# Side-chain requirements of a minibinder for a Pseudomonadota chemotaxis protein

The starting design is a 63-residue minibinder that rests its fourth helix against a helical surface of the target, a chemotaxis protein from Pseudomonadota.

Target sequence: MTEEEVCAEGVAKIVVDLTGLLAALQSATIPGKPWQRQLLRDLDEADTHLQILRLTIAMNRRDDEVLSAARSLTSVLTRAASTIGRGRADQGTRDATRLLAGLAKELHARLEAYAE

Starting design: SELDLIKEELAGMSRKEQKEFFEEAVRSGVFSYDELSELSKDDPVLLAFYLRARREYEREVNQ

The two are predicted to dock like this:
């Protein structure tokens, strides 16, 4: 397996994990308390960036639009994880959101390495 | 189905027990990753347990 094929496989795996975890958090979070509504807004913004990434990666693009989407995804999810870490969210939700942000950071790092 | 029975058992476990289930399941290889994904996809807490366990195991294997 070539270095490019190994890198692309790793990116695809992270995108699948991000997609699944994002959807599960969206489905499980009711729009009730202020922290829940804020989390849902952040997840909706993140979903927008993730859809751009899924489409552009599927088209085998590795340009500035892909990197910008990955940066934006990481930014919104990192903020979301920090915000609910200080709120009244249960431990499970906080852990899941932190994992989501971590996956986004890893994806962004891999895409930056891939572009170089 | 067999996975439906396991889902029911998982629903009866504590969060600590669920976390331990996915840690052992990944390491033992008794379940495929597709099966573990199916068991966890509907609950973000379970999915996080599965994904963390899988990522940690893969990291250890690639050392």
């Amino acid at each position: 397996m070539t270095e490019e094929e190994v890198c692309a496989e790793g990116v695809a795996k992270i995108v699948v994990d991000l997609t699944g975890l994002l959807a599960a958090l969206q489905s499980a979070t009711i729009p009730g308390k202020p922290w829940q509504r804020q989390l849902l807004r952040d997840l909706d913004e993140a979903d927008t960036h993730l859809q751009i990434l899924r489409l552009t990666i599927a088209m085998n693009r590795r340009d500035d639009e892909v990197l910008s989407a990955a940066r934006s995804l990481t930014s919104v999810l990192t903020r979301a994880a920090s915000t609910i870490g200080r709120g009244r969210a249960d431990q499970g939700t906080r852990d899941a959101t932190r994992l989501l942000a971590g996956l986004a950071k890893e994806l962004h790092a891999r895409l930056e390495a891939y572009a170089e | 189905s067999e996975l439906d029975l396991i889902k029911e058992e998982l629903a009866g476990m504590s969060r600590k027990e669920q976390k331990e289930f996915f840690e052992e399941a990944v390491r033992s290889g008794v379940f495929s990753y597709d099966e573990l994904s199916e068991l966890s996809k509907d609950d973000p807490v379970l999915l996080a347990f599965y994904l963390r366990a899988r990522r940690e195991y893969e990291r250890e294997v690639n050392q």

Binder residues Pro44, Val45, Leu47, Ala48 and Leu51 cover a largely nonpolar patch that includes target Leu21, Ala24, Gly92, Ala96 and Leu99. Beside them, Arg52 hydrogen-bonds to the backbone of target Asp95, while Arg54, Arg55 and Glu58 form salt bridges with target Asp17, Glu106 and Lys13, respectively.

All structures and binding effects are computed, not measured. Each candidate derives from, and is compared with, the best design so far, called the working design.

## 1. p.Arg54Met and p.Arg55Gly

The candidate carrying p.Arg54Met and p.Arg55Gly comes out far behind in the prediction. It cannot be placed reliably on the target. Neither replacement can keep the salt bridges to target Asp17 and Glu106, and glycine may also loosen the helix.

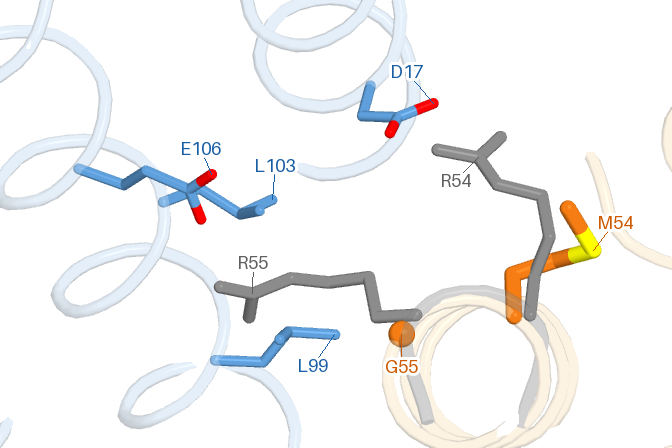
Substitutions p.Arg54Met and p.Arg55Gly are overlaid on the earlier pose, with old side chains gray, new ones orange, and target Asp17, Leu99, Leu103 and Glu106 blue. In every panel, a dashed line is a polar contact in that particular model; a bond that most other predictions lack is treated as absent in the text.

## 2. p.Ala48Leu and p.Arg55Lys

Together, p.Ala48Leu and p.Arg55Lys are predicted to impair binding. The binder shifts, with position 48 losing target Ala96 and position 55 losing target Leu103 and Glu106. Lysine preserves the charge, so its shorter reach or the bulk of leucine may be responsible.

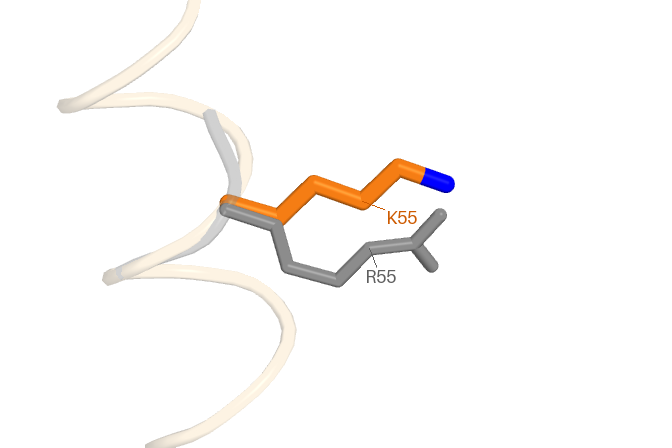
Substitution p.Arg55Lys is shown with the old binder superposed on the new pose.

## 3. p.Leu47Ala and p.Arg54Lys

Combining p.Leu47Ala with p.Arg54Lys is computed to be strongly unfavorable. No dependable binding mode emerges. Alanine probably covers target Gly20 and Leu21 less well than leucine, and lysine may be an inferior partner for target Asp17, but these effects cannot be separated.

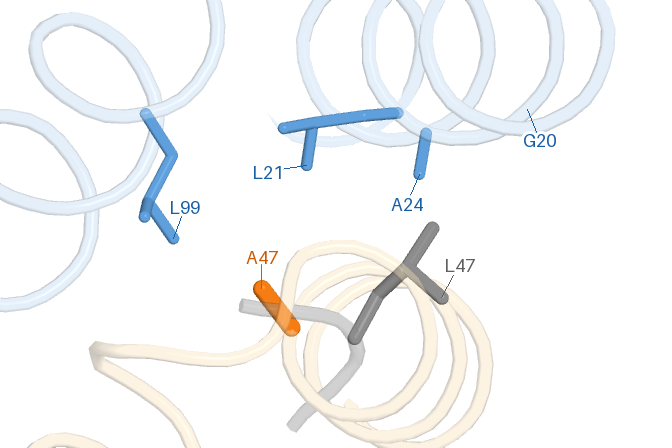
Substitution p.Leu47Ala appears with target Gly20, Leu21, Ala24 and Leu99.

## 4. p.Arg52Asp

On its own, p.Arg52Asp gives a much poorer predicted binder. Arginine lies against target Leu99 and bonds to the Asp95 backbone, whereas the candidate has no well-defined placement. Aspartate might suit nearby target Arg98, but its short side chain cannot donate that hydrogen bond and may repel Asp95.

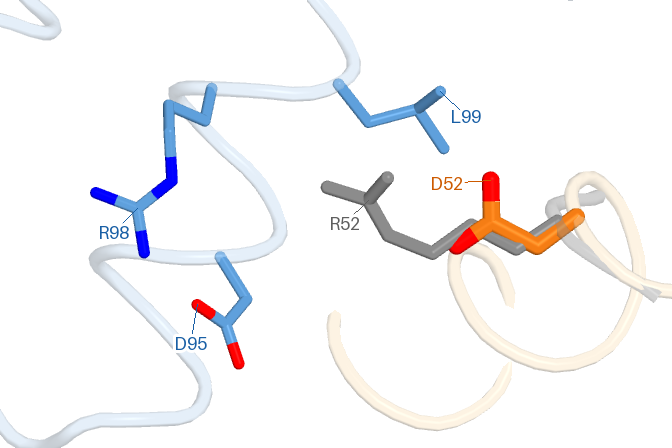
Target Asp95, Arg98 and Leu99 are drawn around p.Arg52Asp.

## 5. p.Ser37Tyr and p.Val45Glu

The predicted effect of p.Ser37Tyr with p.Val45Glu is strongly negative. The arrangement of the complex becomes uncertain. Binder Ser37 has no stable contact to lose, while Val45 sits against target Gly92, where a longer, charged side chain may be hard to accommodate.

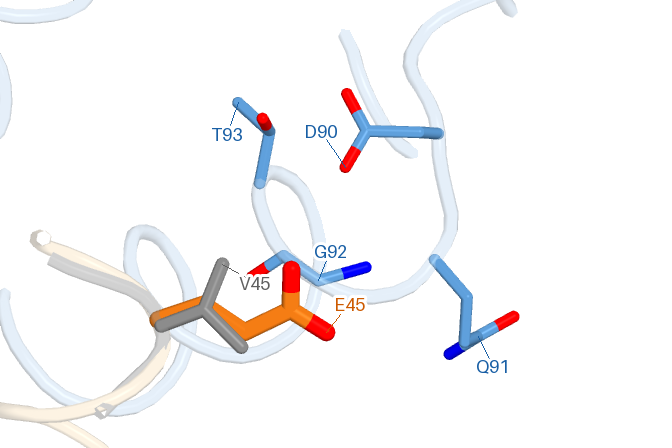
Substitution p.Val45Glu is overlaid on the earlier pose beside target Asp90, Gln91, Gly92 and Thr93.

## 6. p.Arg52Phe

Substitution p.Arg52Phe is predicted to impair binding. Phenylalanine keeps neither the hydrogen bond to target Asp95 nor the contact with Leu99, suggesting that hydrophobic bulk cannot replace a flexible chain with a polar tip.

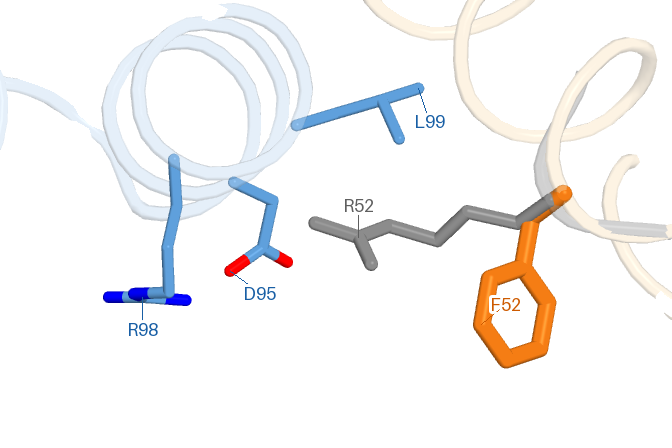
Substitution p.Arg52Phe appears with target Asp95, Arg98 and Leu99.

## 7. p.Asp43Met and p.Pro44Tyr

With p.Asp43Met and p.Pro44Tyr, the candidate falls far behind in the prediction. It finds no convincing fit. Binder Pro44 normally nestles against target Ala24, Leu25 and Ala28, where tyrosine may be too large. Asp43, in the preceding loop, has no regular target partner but could stabilize the start of the helix.

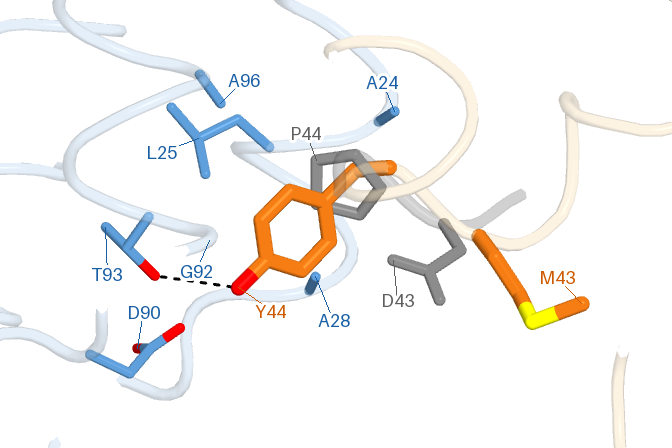
Substitutions p.Asp43Met and p.Pro44Tyr appear with target residues including Ala24, Leu25, Ala28 and Gly92.

## 8. p.Pro44Val

The single substitution p.Pro44Val is computed to be highly unfavorable. Although valine is also small and nonpolar, the binder no longer docks reliably. The proline ring itself probably matters, through its fit against target Ala24, Leu25 and Ala28 or its restraint of the backbone.

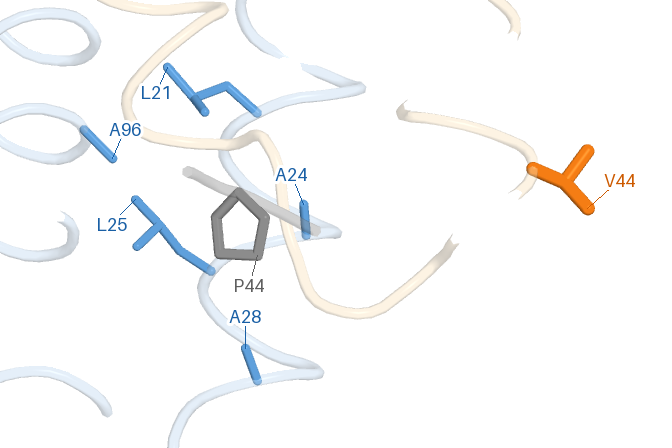
Substitution p.Pro44Val is overlaid on the earlier pose near target Leu21, Ala24, Leu25, Ala28 and Ala96.

## 9. p.Val45Gly

Substitution p.Val45Gly is predicted to improve binding and enters the working design. Where valine presses on target Gly92, glycine only grazes it. Elsewhere, binder Arg15 gains contact with target Gln91 and a salt bridge to Asp95, and binder Arg52 is no longer close to the like charge of target Arg98. Removing the side chain plausibly lets the binder settle more comfortably.

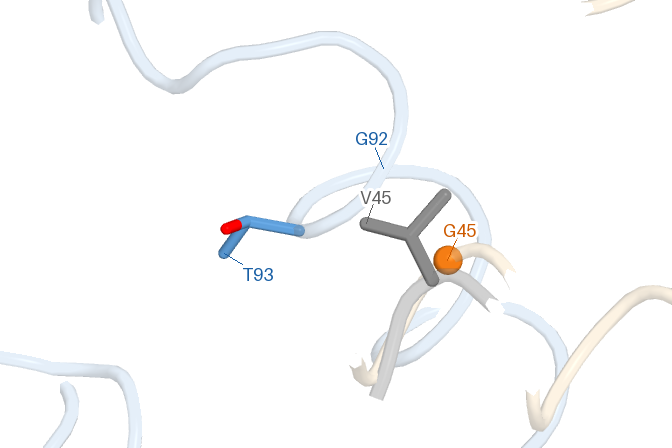
Target Gly92 and Thr93 are drawn beside p.Val45Gly.

## 10. p.Leu5Glu and p.Ala48Val

The pair p.Leu5Glu and p.Ala48Val comes out ahead in the prediction, and both are retained. Alanine reaches only target Ala96, whereas valine also meets Asp95 and Leu99. Binder position 5 has no lasting contact in either form, so fuller packing is the likelier explanation, although it is not isolated.

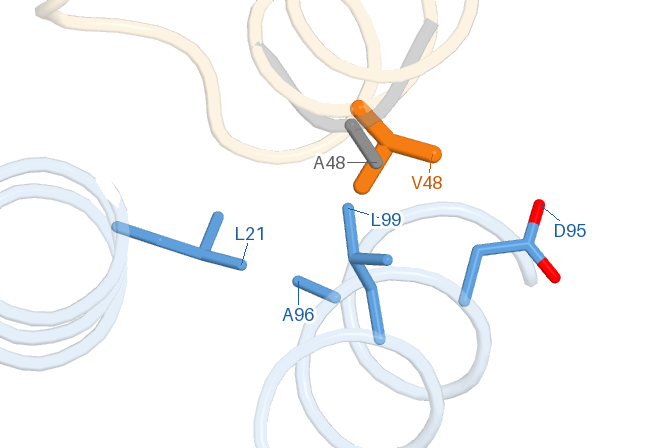
Substitution p.Ala48Val appears with target Leu21, Asp95, Ala96 and Leu99.

## 11. p.Lys41Ala and p.Val48Leu

Introducing p.Lys41Ala and p.Val48Leu yields a far poorer predicted binder. Its position on the target is unresolved. Binder Lys41 only brushes target Ala24, while Val48 fits against Asp95, Ala96 and Leu99. As in candidate 2, leucine may overfill this space, though both cases include a second substitution.

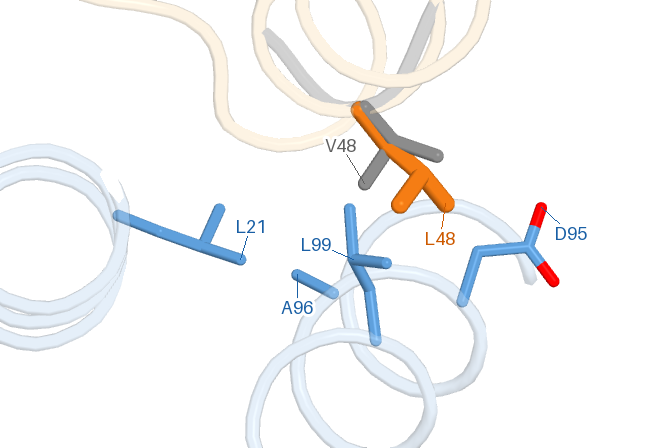
Substitution p.Val48Leu is overlaid on the earlier pose among target Leu21, Asp95, Ala96 and Leu99.

## 12. p.Phe31Leu and p.Ser37Tyr

The predicted effect of p.Phe31Leu with p.Ser37Tyr is positive, and both are carried forward. Binder position 31 engages the target neither before nor after, and Tyr37 gains only a glancing contact with target Gly20, so the contacts explain little. Tolerance of tyrosine here points to p.Val45Glu as the likelier liability in candidate 5.

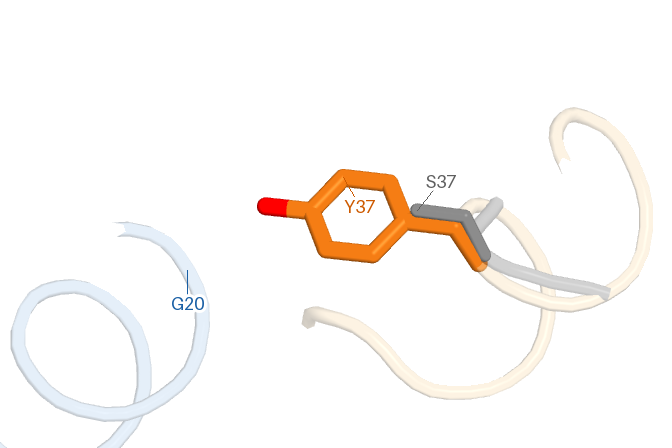
Target Gly20 is drawn beside p.Ser37Tyr.

## 13. p.Arg15Gln and p.Leu39Ile

Substitutions p.Arg15Gln and p.Leu39Ile leave predicted binding essentially unchanged and are not adopted. In the current working design, Arg15 no longer holds its earlier contacts, and glutamine merely skims target Gln91. Binder position 39 has no consistent target partner with either side chain.

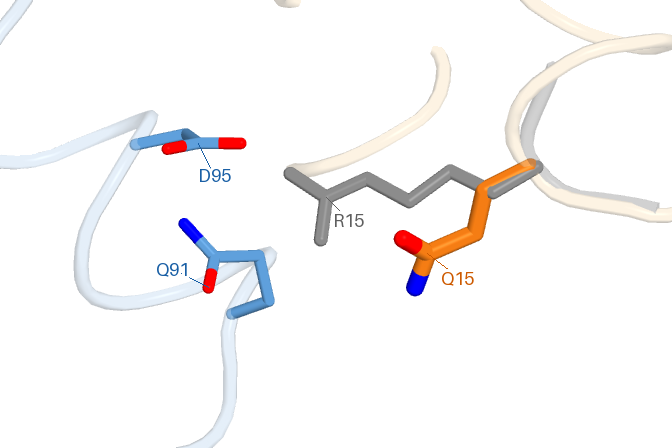
Substitution p.Arg15Gln appears with target Gln91 and Asp95.

## 14. p.Pro44Ala and p.Leu51Lys

Together, p.Pro44Ala and p.Leu51Lys are predicted to impair binding severely. No trustworthy pose results. The candidate gives up the proline that meets target Leu25 and Ala28, and replaces the leucine lying against Asp17, Leu21 and Leu99. Lysine could pair with Asp17, but burying its charge beside two leucines is probably costly.

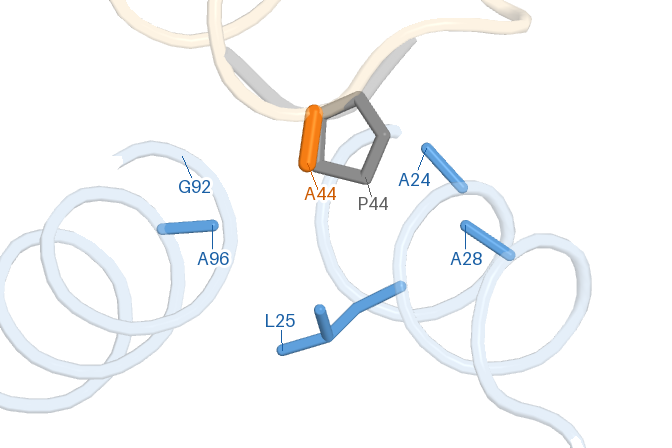
Substitution p.Pro44Ala is overlaid on the earlier pose near target Ala24, Leu25, Ala28, Gly92 and Ala96.

## 15. p.Gly45Val and p.Val48Ala

Restoring two starting residues through p.Gly45Val and p.Val48Ala is computed to be unfavorable. Binder Val45 again presses on target Gly92, and Ala48 reaches only Ala96. Earlier contacts return between binder Pro44, Leu47 and Arg52 and target Ala24, Gly20 and the Asp95 backbone, respectively, but apparently do not compensate.

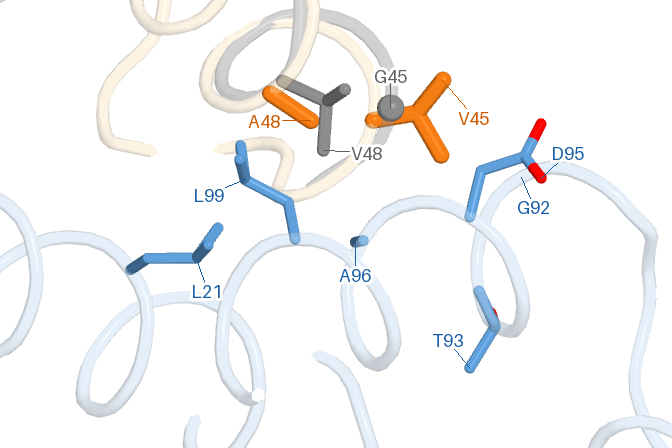
Substitutions p.Gly45Val and p.Val48Ala appear with target residues including Gly92, Asp95, Ala96 and Leu99.

## 16. p.Arg15Leu

Substitution p.Arg15Leu is about neutral in the prediction, so the working design stands. Neither side chain engages the target persistently, which agrees with candidate 13 in suggesting that this charge is dispensable.

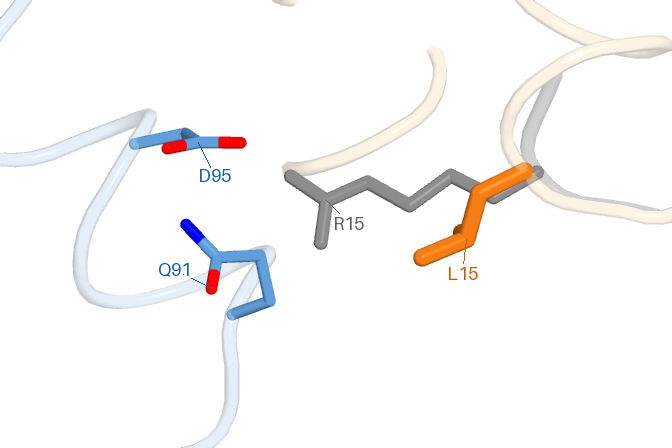
Target Gln91 and Asp95 are drawn near p.Arg15Leu.

## 17. p.Arg15Tyr and p.Leu51Ile

The candidate with p.Arg15Tyr and p.Leu51Ile is a better predicted binder and becomes the working design. Unlike glutamine or leucine, Tyr15 both rests on target Gln91 and hydrogen-bonds to Asp95. Ile51 keeps the contacts with target Asp17, Leu21 and Leu99, and binder Pro44 regains target Ala24. A rigid ring bearing a hydroxyl plausibly suits this edge of the site, although isoleucine may also contribute.

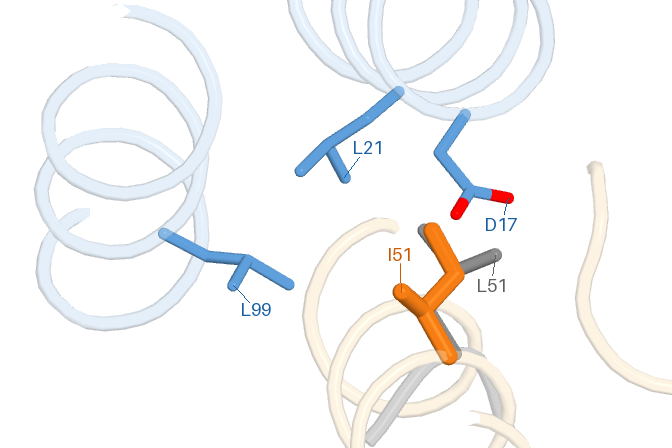
Substitution p.Leu51Ile appears with target Asp17, Leu21 and Leu99.

## 18. p.Gly45Tyr and p.Leu47Asn

The combination of p.Gly45Tyr and p.Leu47Asn comes out far behind in the prediction. Contacts nevertheless increase: Tyr45 lies on target Gly92 and hydrogen-bonds to Asp90, Asn47 stays against target Leu21 and bonds to its backbone, and binder Val48 also reaches Leu21. These gains may be outweighed by bulk at position 45 or the cost of stripping water from an amide at position 47.

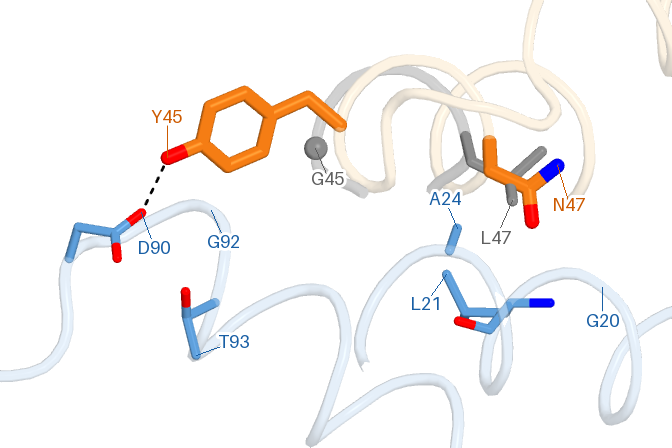
Substitutions p.Gly45Tyr and p.Leu47Asn appear with target residues including Gly20, Leu21, Asp90 and Gly92.

## What the target asks of a binder

The best design is candidate 17, a far better predicted binder than the starting design, with a confidently modelled interface. It carries p.Leu5Glu, p.Arg15Tyr, p.Phe31Leu, p.Ser37Tyr, p.Val45Gly, p.Ala48Val and p.Leu51Ile.

Final design: SELDEIKEELAGMSYKEQKEFFEEAVRSGVLSYDELYELSKDDPGLLVFYIRARREYEREVNQ

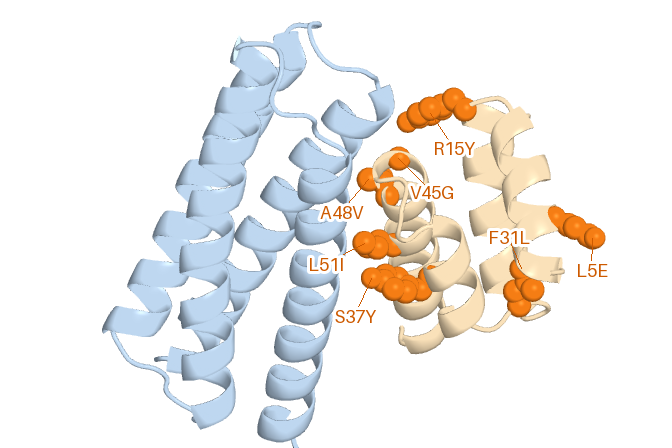
The final complex is shown with the target pale blue, the binder pale orange and side chains that differ from the start as orange spheres.

The predictions favor a closely fitted nonpolar face on the binder's fourth helix: proline at 44 against target Ala24, Leu25 and Ala28, glycine at 45 opposite Gly92, leucine at 47 on Leu21, valine at 48 over Ala96, and isoleucine or leucine at 51 against Leu21 and Leu99. Around this core, they favor binder Arg52 along target Leu99, Arg54 paired with Asp17, Arg55 bridging Asp17 and Glu106, and Tyr15 reaching Gln91 and Asp95.

Single substitutions support the preferences at binder positions 44, 45 and 52, while the others are inferred from pairs. On that evidence, the predictions argue against replacing Pro44 or the three interface arginines, adding bulk at 45, exceeding the size of valine at 48, shrinking Leu47, or placing polar side chains at 47 and 51.